Side-chain changes in a minibinder against tomato DCL protein

A tryptophan flanked by phenylalanine and aliphatic side chains marks the site studied on the target, the chloroplastic protein DCL of Solanum lycopersicum. All structures and binding outcomes described here came from computation, not experiment.

Target sequence: GSEGGGIRSDNAELLRKPVISTELETTSESEELVKEESDDEVGKKSGDGEGWVDWEDQILEDTVPLVGFVRMILHSGKYAIGDRLSPDHQRTILQRLLPYHPECDKKIGPGVDYITVGYHPDFENSRCLFIVRKDGETVDFSYWKCIKGLIRKNYPLYADSFILRHFRKRRRND

Starting binder, 93 residues: MAKLSKEEKRRLEREQRRERLREAFRGSAKEQKAQRELKKAKTKEEAKEVIRKYANLSEEDVERWAKQIEKALDDDDAPINLMFDILLASREQ

In silico complex, binder last:
Amino acid sequence: GSEGGGIRSDNAELLRKPVISTELETTSESEELVKEESDDEVGKKSGDGEGWVDWEDQILEDTVPLVGFVRMILHSGKYAIGDRLSPDHQRTILQRLLPYHPECDKKIGPGVDYITVGYHPDFENSRCLFIVRKDGETVDFSYWKCIKGLIRKNYPLYADSFILRHFRKRRRND
Amino acid sequence: MAKLSKEEKRRLEREQRRERLREAFRGSAKEQKAQRELKKAKTKEEAKEVIRKYANLSEEDVERWAKQIEKALDDDDAPINLMFDILLASREQ
Repeated sequence: GSEGGGIRSDNAELLRKPVISTELETTSESEELVKEESDDEVGKKSGDGEGWVDWEDQILEDTVPLVGFVRMILHSGKYAIGDRLSPDHQRTILQRLLPYHPECDKKIGPGVDYITVGYHPDFENSRCLFIVRKDGETVDFSYWKCIKGLIRKNYPLYADSFILRHFRKRRRND
Repeated sequence: MAKLSKEEKRRLEREQRRERLREAFRGSAKEQKAQRELKKAKTKEEAKEVIRKYANLSEEDVERWAKQIEKALDDDDAPINLMFDILLASREQ
């Protein structure tokens, strides 16, 4: 192919490769995929639709590596509950992720001793990141809050729209 | 020879790249499908049916995960994609 050098269908950028989804993908998904595409692009692109698409792509390019990185740490099996992260992985979190948390200073407290993986205190079966502080206290932090903070800081004009589209929560219909 | 114009080829390539980025951001196509179905569930019992459809878990675990999904509706700090955690738990059985 003309772009054979740069294009590989098994693309290595999938470091947080969702291996766990392989078995489920073979179940019954093909028909729903087709329908989804038509729904998601309601495209009320009055005005500058291509401009918004460019910003969404840029936000995704800036955030996907971090999302994949954290998913690898939490879900690849590389770390067991309670394991200290490697020095390189801790450095990445402390330099590229945690600074964007809206409560970064409170999470760090008197200083970070190390970072570890644990179960979320309020969602007992979900893995999350913990800071072990120099005073021995431990505190969890949400990497998605870090990602939202990054988006808000670097893309202030588009952040609210992007967050609304990609972080939609299930709504209770009473 | 180009069967597509250069402009059409670039547009297609951007669309494919965007879909890969969305998948990496939100999860695989199967995970996204499961999450969309979960969003449509209006009751805990409907959520349990979605979990049963996509994950091979005991009824005790289905109940436990459904409670966490319900709790997440009221918590902005909750994990955004609990379906990912559910699928992981099913795989480890």

In the starting model, binder Phe25 of helix 1 sat among target residues including Leu60, Val64, Trp144 and Phe167. Binder helices 4 and 5 met the target loop spanning Asp122 to Ser126. Each variant was made from and compared with the reference, the best design up to that point. Nearly all shifted the binding pose, so the explanations are inferences.

(1) R20Q and L87V replaced two binder residues with no lasting target contact. Predicted binding held, and the starting design remained the reference. Neither new side chain engaged the target, which probably explains the tolerance.

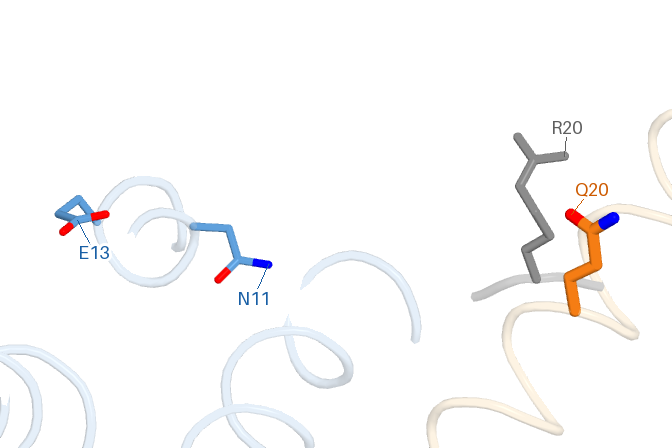
R20Q is shown with the old side chain in gray, the new one in orange, and target Asn11 and Glu13 in blue. Each close-up shows one of several predicted models, with close polar atoms joined by dashes; the discussion ignores those that don't recur across predictions.

(2) A24Q and E31N altered an alanine touching target Val64 and Arg71, and a glutamate without a regular partner. When they were introduced, modelled binding stayed steady. Binder Gln24 made the same contacts as alanine, so its extra length apparently added nothing.

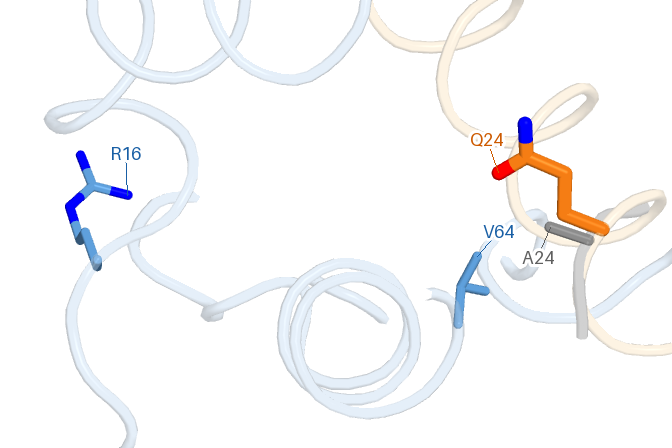
A24Q is shown with target Arg16 and Val64.

(3) A41D and D76Q changed two binder loop residues lacking stable contacts. This form was predicted to grip about as tightly as the reference. Binder Gln76 hydrogen-bonded to target Arg170, but binder Asp77 lost its salt bridge to target Lys145, perhaps cancelling the gain.

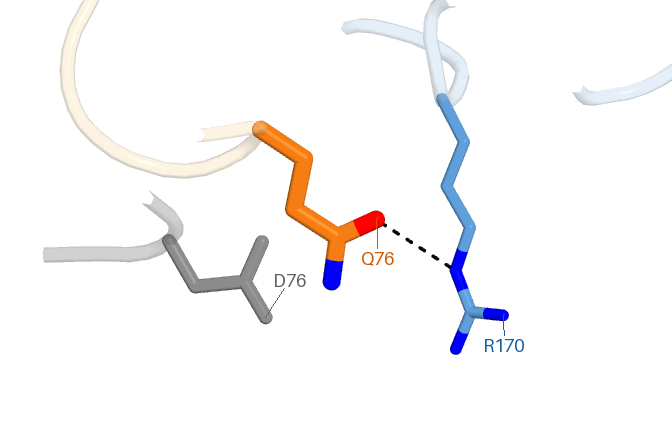
D76Q is shown with target Arg170.

(4) D76W and L87F put aromatic rings at two unengaged binder positions. For computed binding, the pair was neutral. Binder Trp76 lay against target Arg170 while binder Phe87 stayed free, again suggesting little benefit from reaching that arginine.

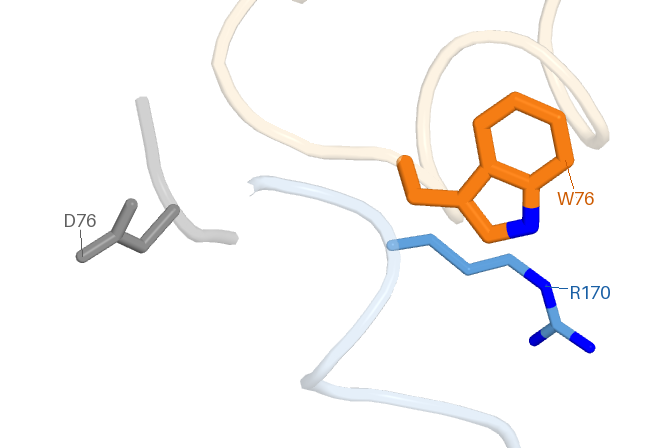
D76W is shown with target Arg170.

(5) R10K, A78Q and F84W came together. Binder Arg10 had no regular partner, while Ala78 and Phe84 touched target Phe123 and His75, respectively. With these applied, predicted binding was enhanced, and the variant became the reference. Binder Gln78 kept the Phe123 contact, and the indole at position 84 spanned target Arg71, His75 and Trp144. Either larger side chain could have filled the interface better, but neither was tested alone.

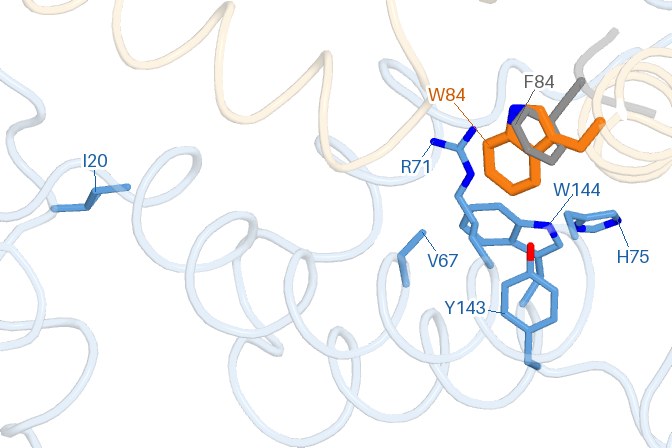
F84W is shown with target residues including Arg71, His75 and Trp144.

(6) Q35L and L73Q replaced an unengaged glutamine and a leucine that grazed target Arg170. Predicted binding improved greatly, and both were carried forward. The backbone of binder Gln73 hydrogen-bonded to target Lys169, and that of binder Phe25 to target Arg71, while binder Leu35 found no partner. These modest additions do not fully explain so large a gain.

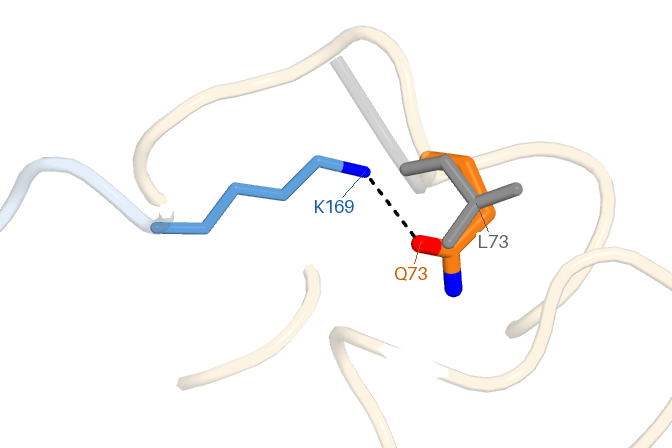
L73Q is shown with target Lys169.

(7) R22Y and Q78T removed an arginine paired with target Glu56 and a glutamine that touched target Phe123 and by now hydrogen-bonded to Ser126. The model gave looser binding, and the reference stood. Binder Tyr22 hydrogen-bonded to target Glu56 and His166, whereas the shorter Thr78 no longer bonded to target Ser126. Losing that bond or the salt bridge may have been responsible.

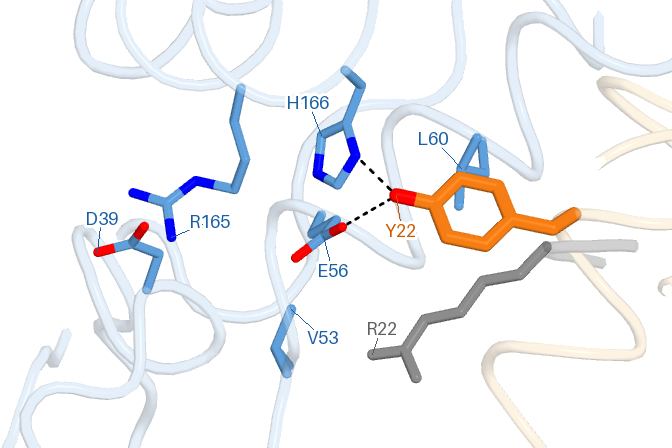
R22Y is shown with target residues including Glu56, Leu60 and His166.

(8) E7K, R26G and L88F changed a free glutamate, an arginine against target Leu33 and His166, and a leucine against target His75 and Arg127. This form was expected to grip about as tightly and was not kept. Binder Lys7 reached the acidic target stretch from Glu36 to Asp40, and binder Phe88 added target Gly77. The packing lost with glycine possibly offset these gains.

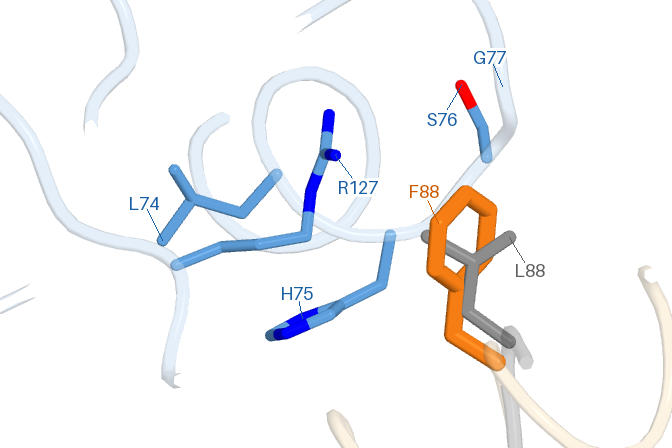
L88F is shown with target residues including His75, Gly77 and Arg127.

(9) E31I and Q78W replaced an unengaged glutamate and the glutamine contacting target Phe123 and Ser126. For predicted binding, they were strongly detrimental. Binder Trp78 kept both partners and added target His120, Cys128 and Ser142, while binder Ile31 met target Glu23 and Thr27. However, binder Lys39 and Trp84 lost contacts, so the bulky new ring may have displaced the binder.

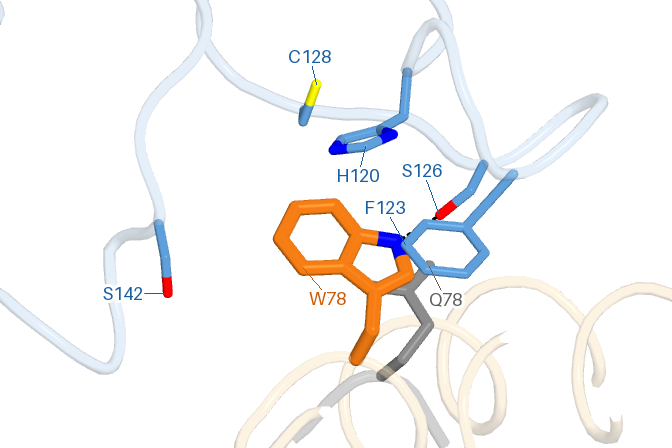
Q78W is shown with target His120, Phe123, Ser126, Cys128 and Ser142.

(10) A29V and L88M altered a noncontacting alanine and the leucine beside target His75 and Arg127. With both applied, computed binding was maintained, leaving the reference unchanged. Binder Met88 kept the same partners, suggesting that this position accepts various hydrophobic shapes.

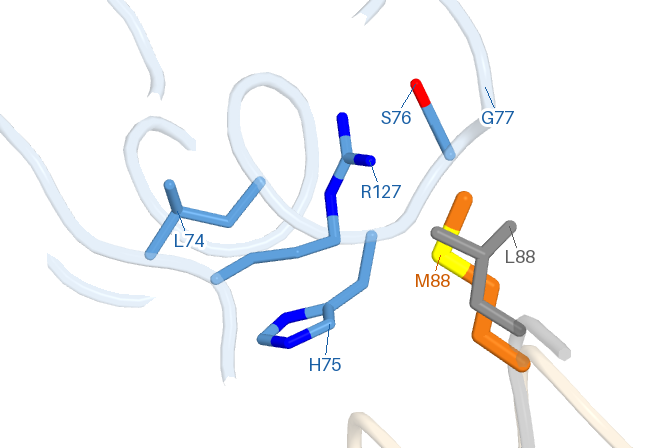
L88M is shown with target residues including His75 and Arg127.

(11) K71L and D77M removed a lysine hydrogen-bonded to the backbone of target Asp122 and an aspartate that touched target Trp144 and paired with Lys148. Predicted binding worsened. Binder Leu71 still rested on target Phe123, and binder Met77 on target Trp144 and Phe167, but nonpolar packing apparently could not replace the two polar links.

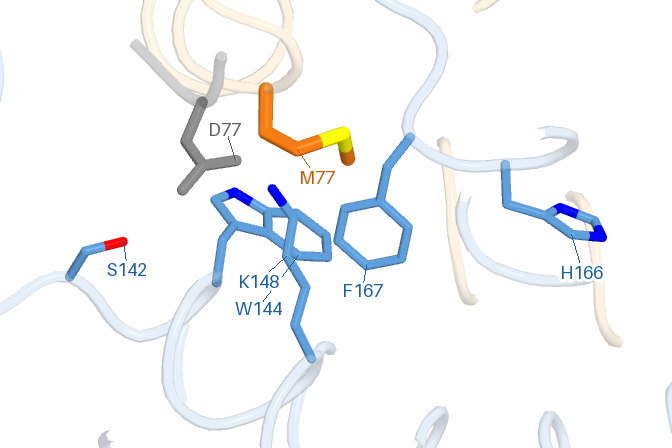
D77M is shown with target residues including Trp144, Lys148 and Phe167.

(12) R64Q and P79I changed an arginine brushing target Asn125 and a proline that no longer had a regular partner. On their introduction, modelled binding was steady, and neither was kept. Binder Gln64 hydrogen-bonded to the backbone of target Glu124, and binder Ile79 skimmed target Lys169 and Arg171, contacts perhaps too peripheral to matter.

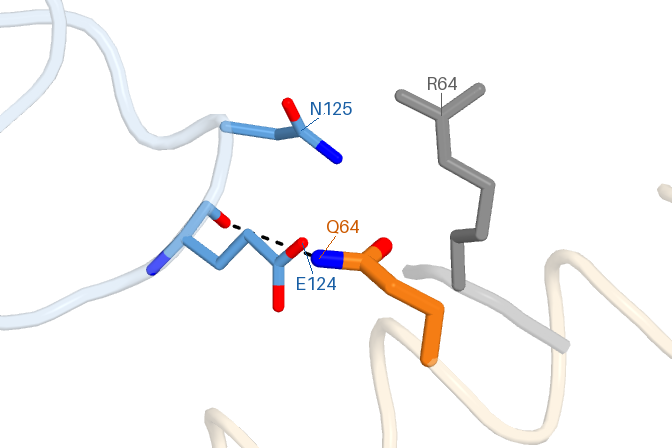
R64Q is shown with target Glu124 and Asn125.

(13) R18Y and Q68W replaced an arginine salt-bridged to target Asp57 and a glutamine that touched target Phe123 and bonded to the Glu124 backbone. This form was predicted to grip far less tightly. Binder Tyr18 hydrogen-bonded to target Asp57 without pairing its charge, and binder Trp68 left target Phe123 for Asn125. Either exchange could have been costly, as could the packing lost at target Leu60 and Val64.

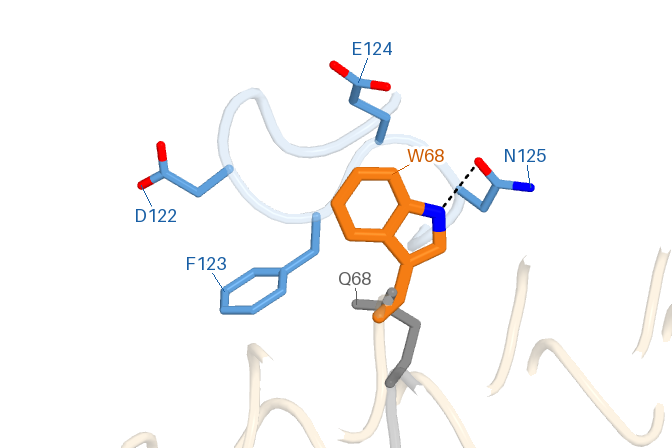
Q68W is shown with target Asp122, Phe123, Glu124 and Asn125.

(14) R22Y and K39R altered the arginine paired with target Glu56 and a lysine contacting target Lys169 and the Phe167 backbone. For computed binding, the pair was neutral, and the reference stood. Binder Tyr22 leaned on target His166, and binder Arg39 on target Lys169. Tolerance of R22Y here suggested that Q78T caused the decline in variant 7, unless K39R compensated.

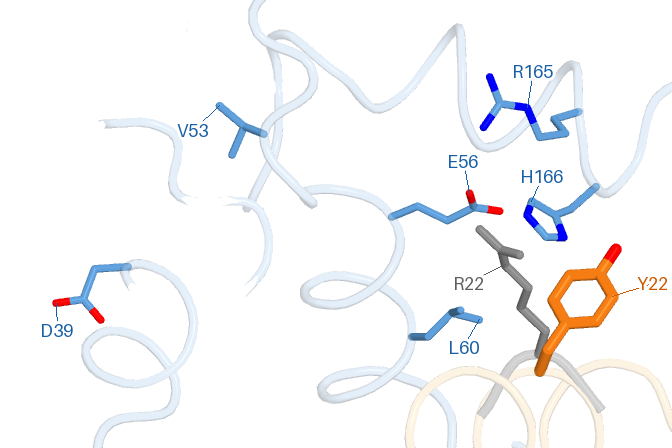
R22Y is shown with target residues including Glu56, Arg165 and His166.

(15) L21S, Q78L and R91L replaced a leucine on target Leu60 and Glu61, the glutamine bonded to target Ser126, and an arginine bonded to the backbone of target His75. With all three applied, predicted binding was sharply reduced. Both hydrogen bonds disappeared, and binder Ser21 touched only target Leu60. Each loss plausibly contributed, but their shares could not be separated.

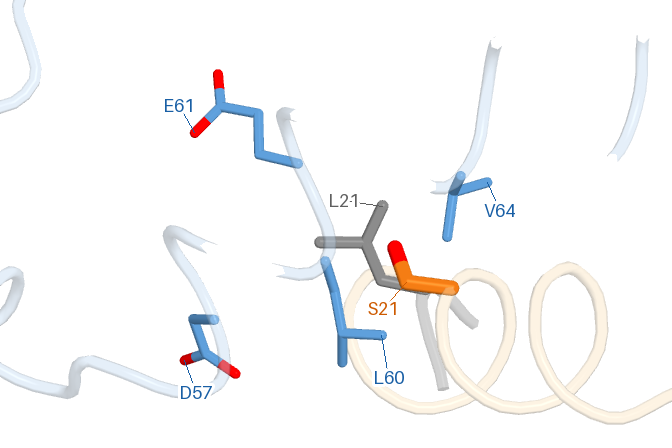
L21S is shown with target Asp57, Leu60, Glu61 and Val64.

(16) K39R and L88F changed the lysine at target Phe167 and Lys169 and the leucine at target His75 and Arg127. Predicted binding improved slightly, making this the reference. Binder Arg39 kept the lysine's contacts and added a bond from its own backbone to target Lys169, while binder Phe88 extended to target Gly77. Each change had appeared in a neutral variant, so the small benefit may depend on context.

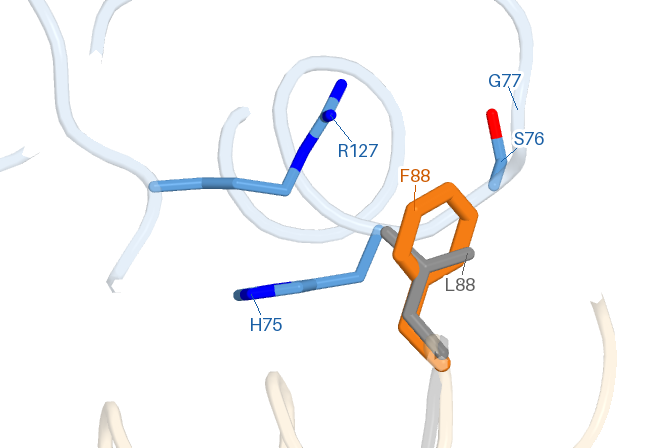
L88F is shown with target His75, Ser76, Gly77 and Arg127.

(17) K10R and R39L replaced a free lysine and the arginine bonded to target Phe167 and Lys169. The calculation gave looser binding. Binder Arg10 paired with target Asp39, while binder Leu39 moved to target Pro18 and Arg170. Unlike lysine or arginine, leucine has no side-chain donor for the target Phe167 backbone, a plausible cause of the decline.

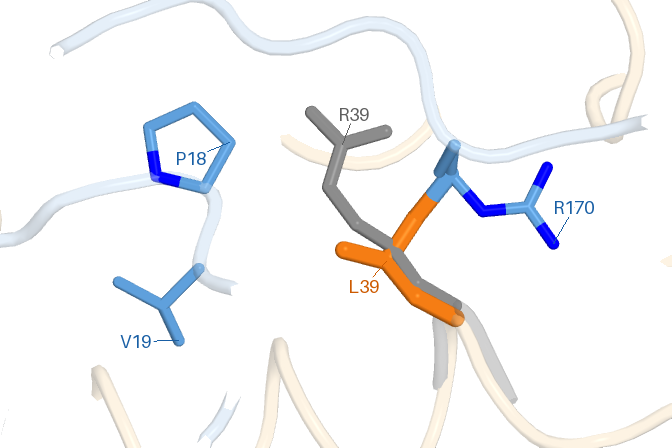
R39L is shown with target Pro18, Val19 and Arg170.

(18) K10R and W84F changed the same free lysine and the tryptophan resting on target Arg71 and His75. This form was predicted to grip about as tightly, and the reference stood. Binder Phe84 kept both partners, so the smaller ring seemed sufficient. Because two changes from variant 5 were undone without clear cost, A78Q may have driven that gain, although the surrounding sequence now differed.

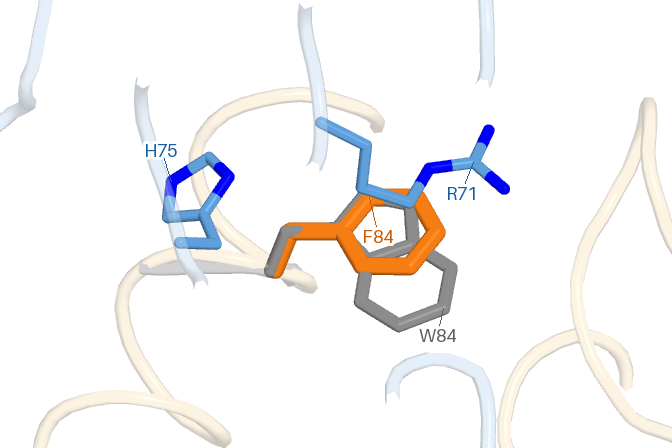
W84F is shown with target Arg71 and His75.

The best design overall was variant 16, carrying R10K, Q35L, K39R, L73Q, A78Q, F84W and L88F. It was predicted to bind far better than the starting design, with a confidently modelled interface.

Final sequence: MAKLSKEEKKRLEREQRRERLREAFRGSAKEQKALRELRKAKTKEEAKEVIRKYANLSEEDVERWAKQIEKAQDDDDQPINLMWDILFASREQ

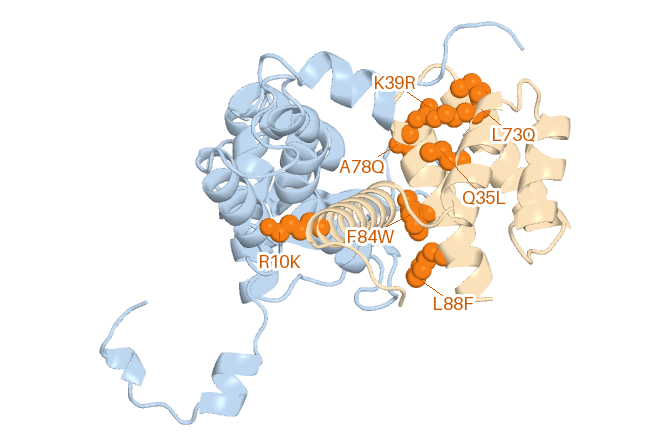
The final complex is shown with the target in pale blue, the binder in pale orange, and side chains that differ from the start as orange spheres.

The predictions favored a hydrophobic center on binder helix 1, with Leu21 and Phe25 covering the target patch around Leu60, Val64 and Phe167. Binder Arg17, Arg18 and Arg22 matched the acidic rim of that patch, although position 22 accepted tyrosine once. On binder helix 5, Ile80 covered target Trp144, position 84 took either aromatic residue tried, and position 88 took leucine, methionine or phenylalanine.

Elsewhere, the predictions favored polar side chains: binder Gln68, Lys71, Gln78 and Asp85 around the target's Phe123 loop, binder Asp77 opposite target Lys148, and binder Gln73 with arginine or lysine at position 39 near target Lys169. Every variant that replaced binder Gln78 fared worse, though each carried other changes. With that same caveat, the models argued against shrinking binder Leu21, placing tryptophan against the target's Phe123 loop, or trading polar links at binder positions 39, 71 and 77 for hydrophobic packing.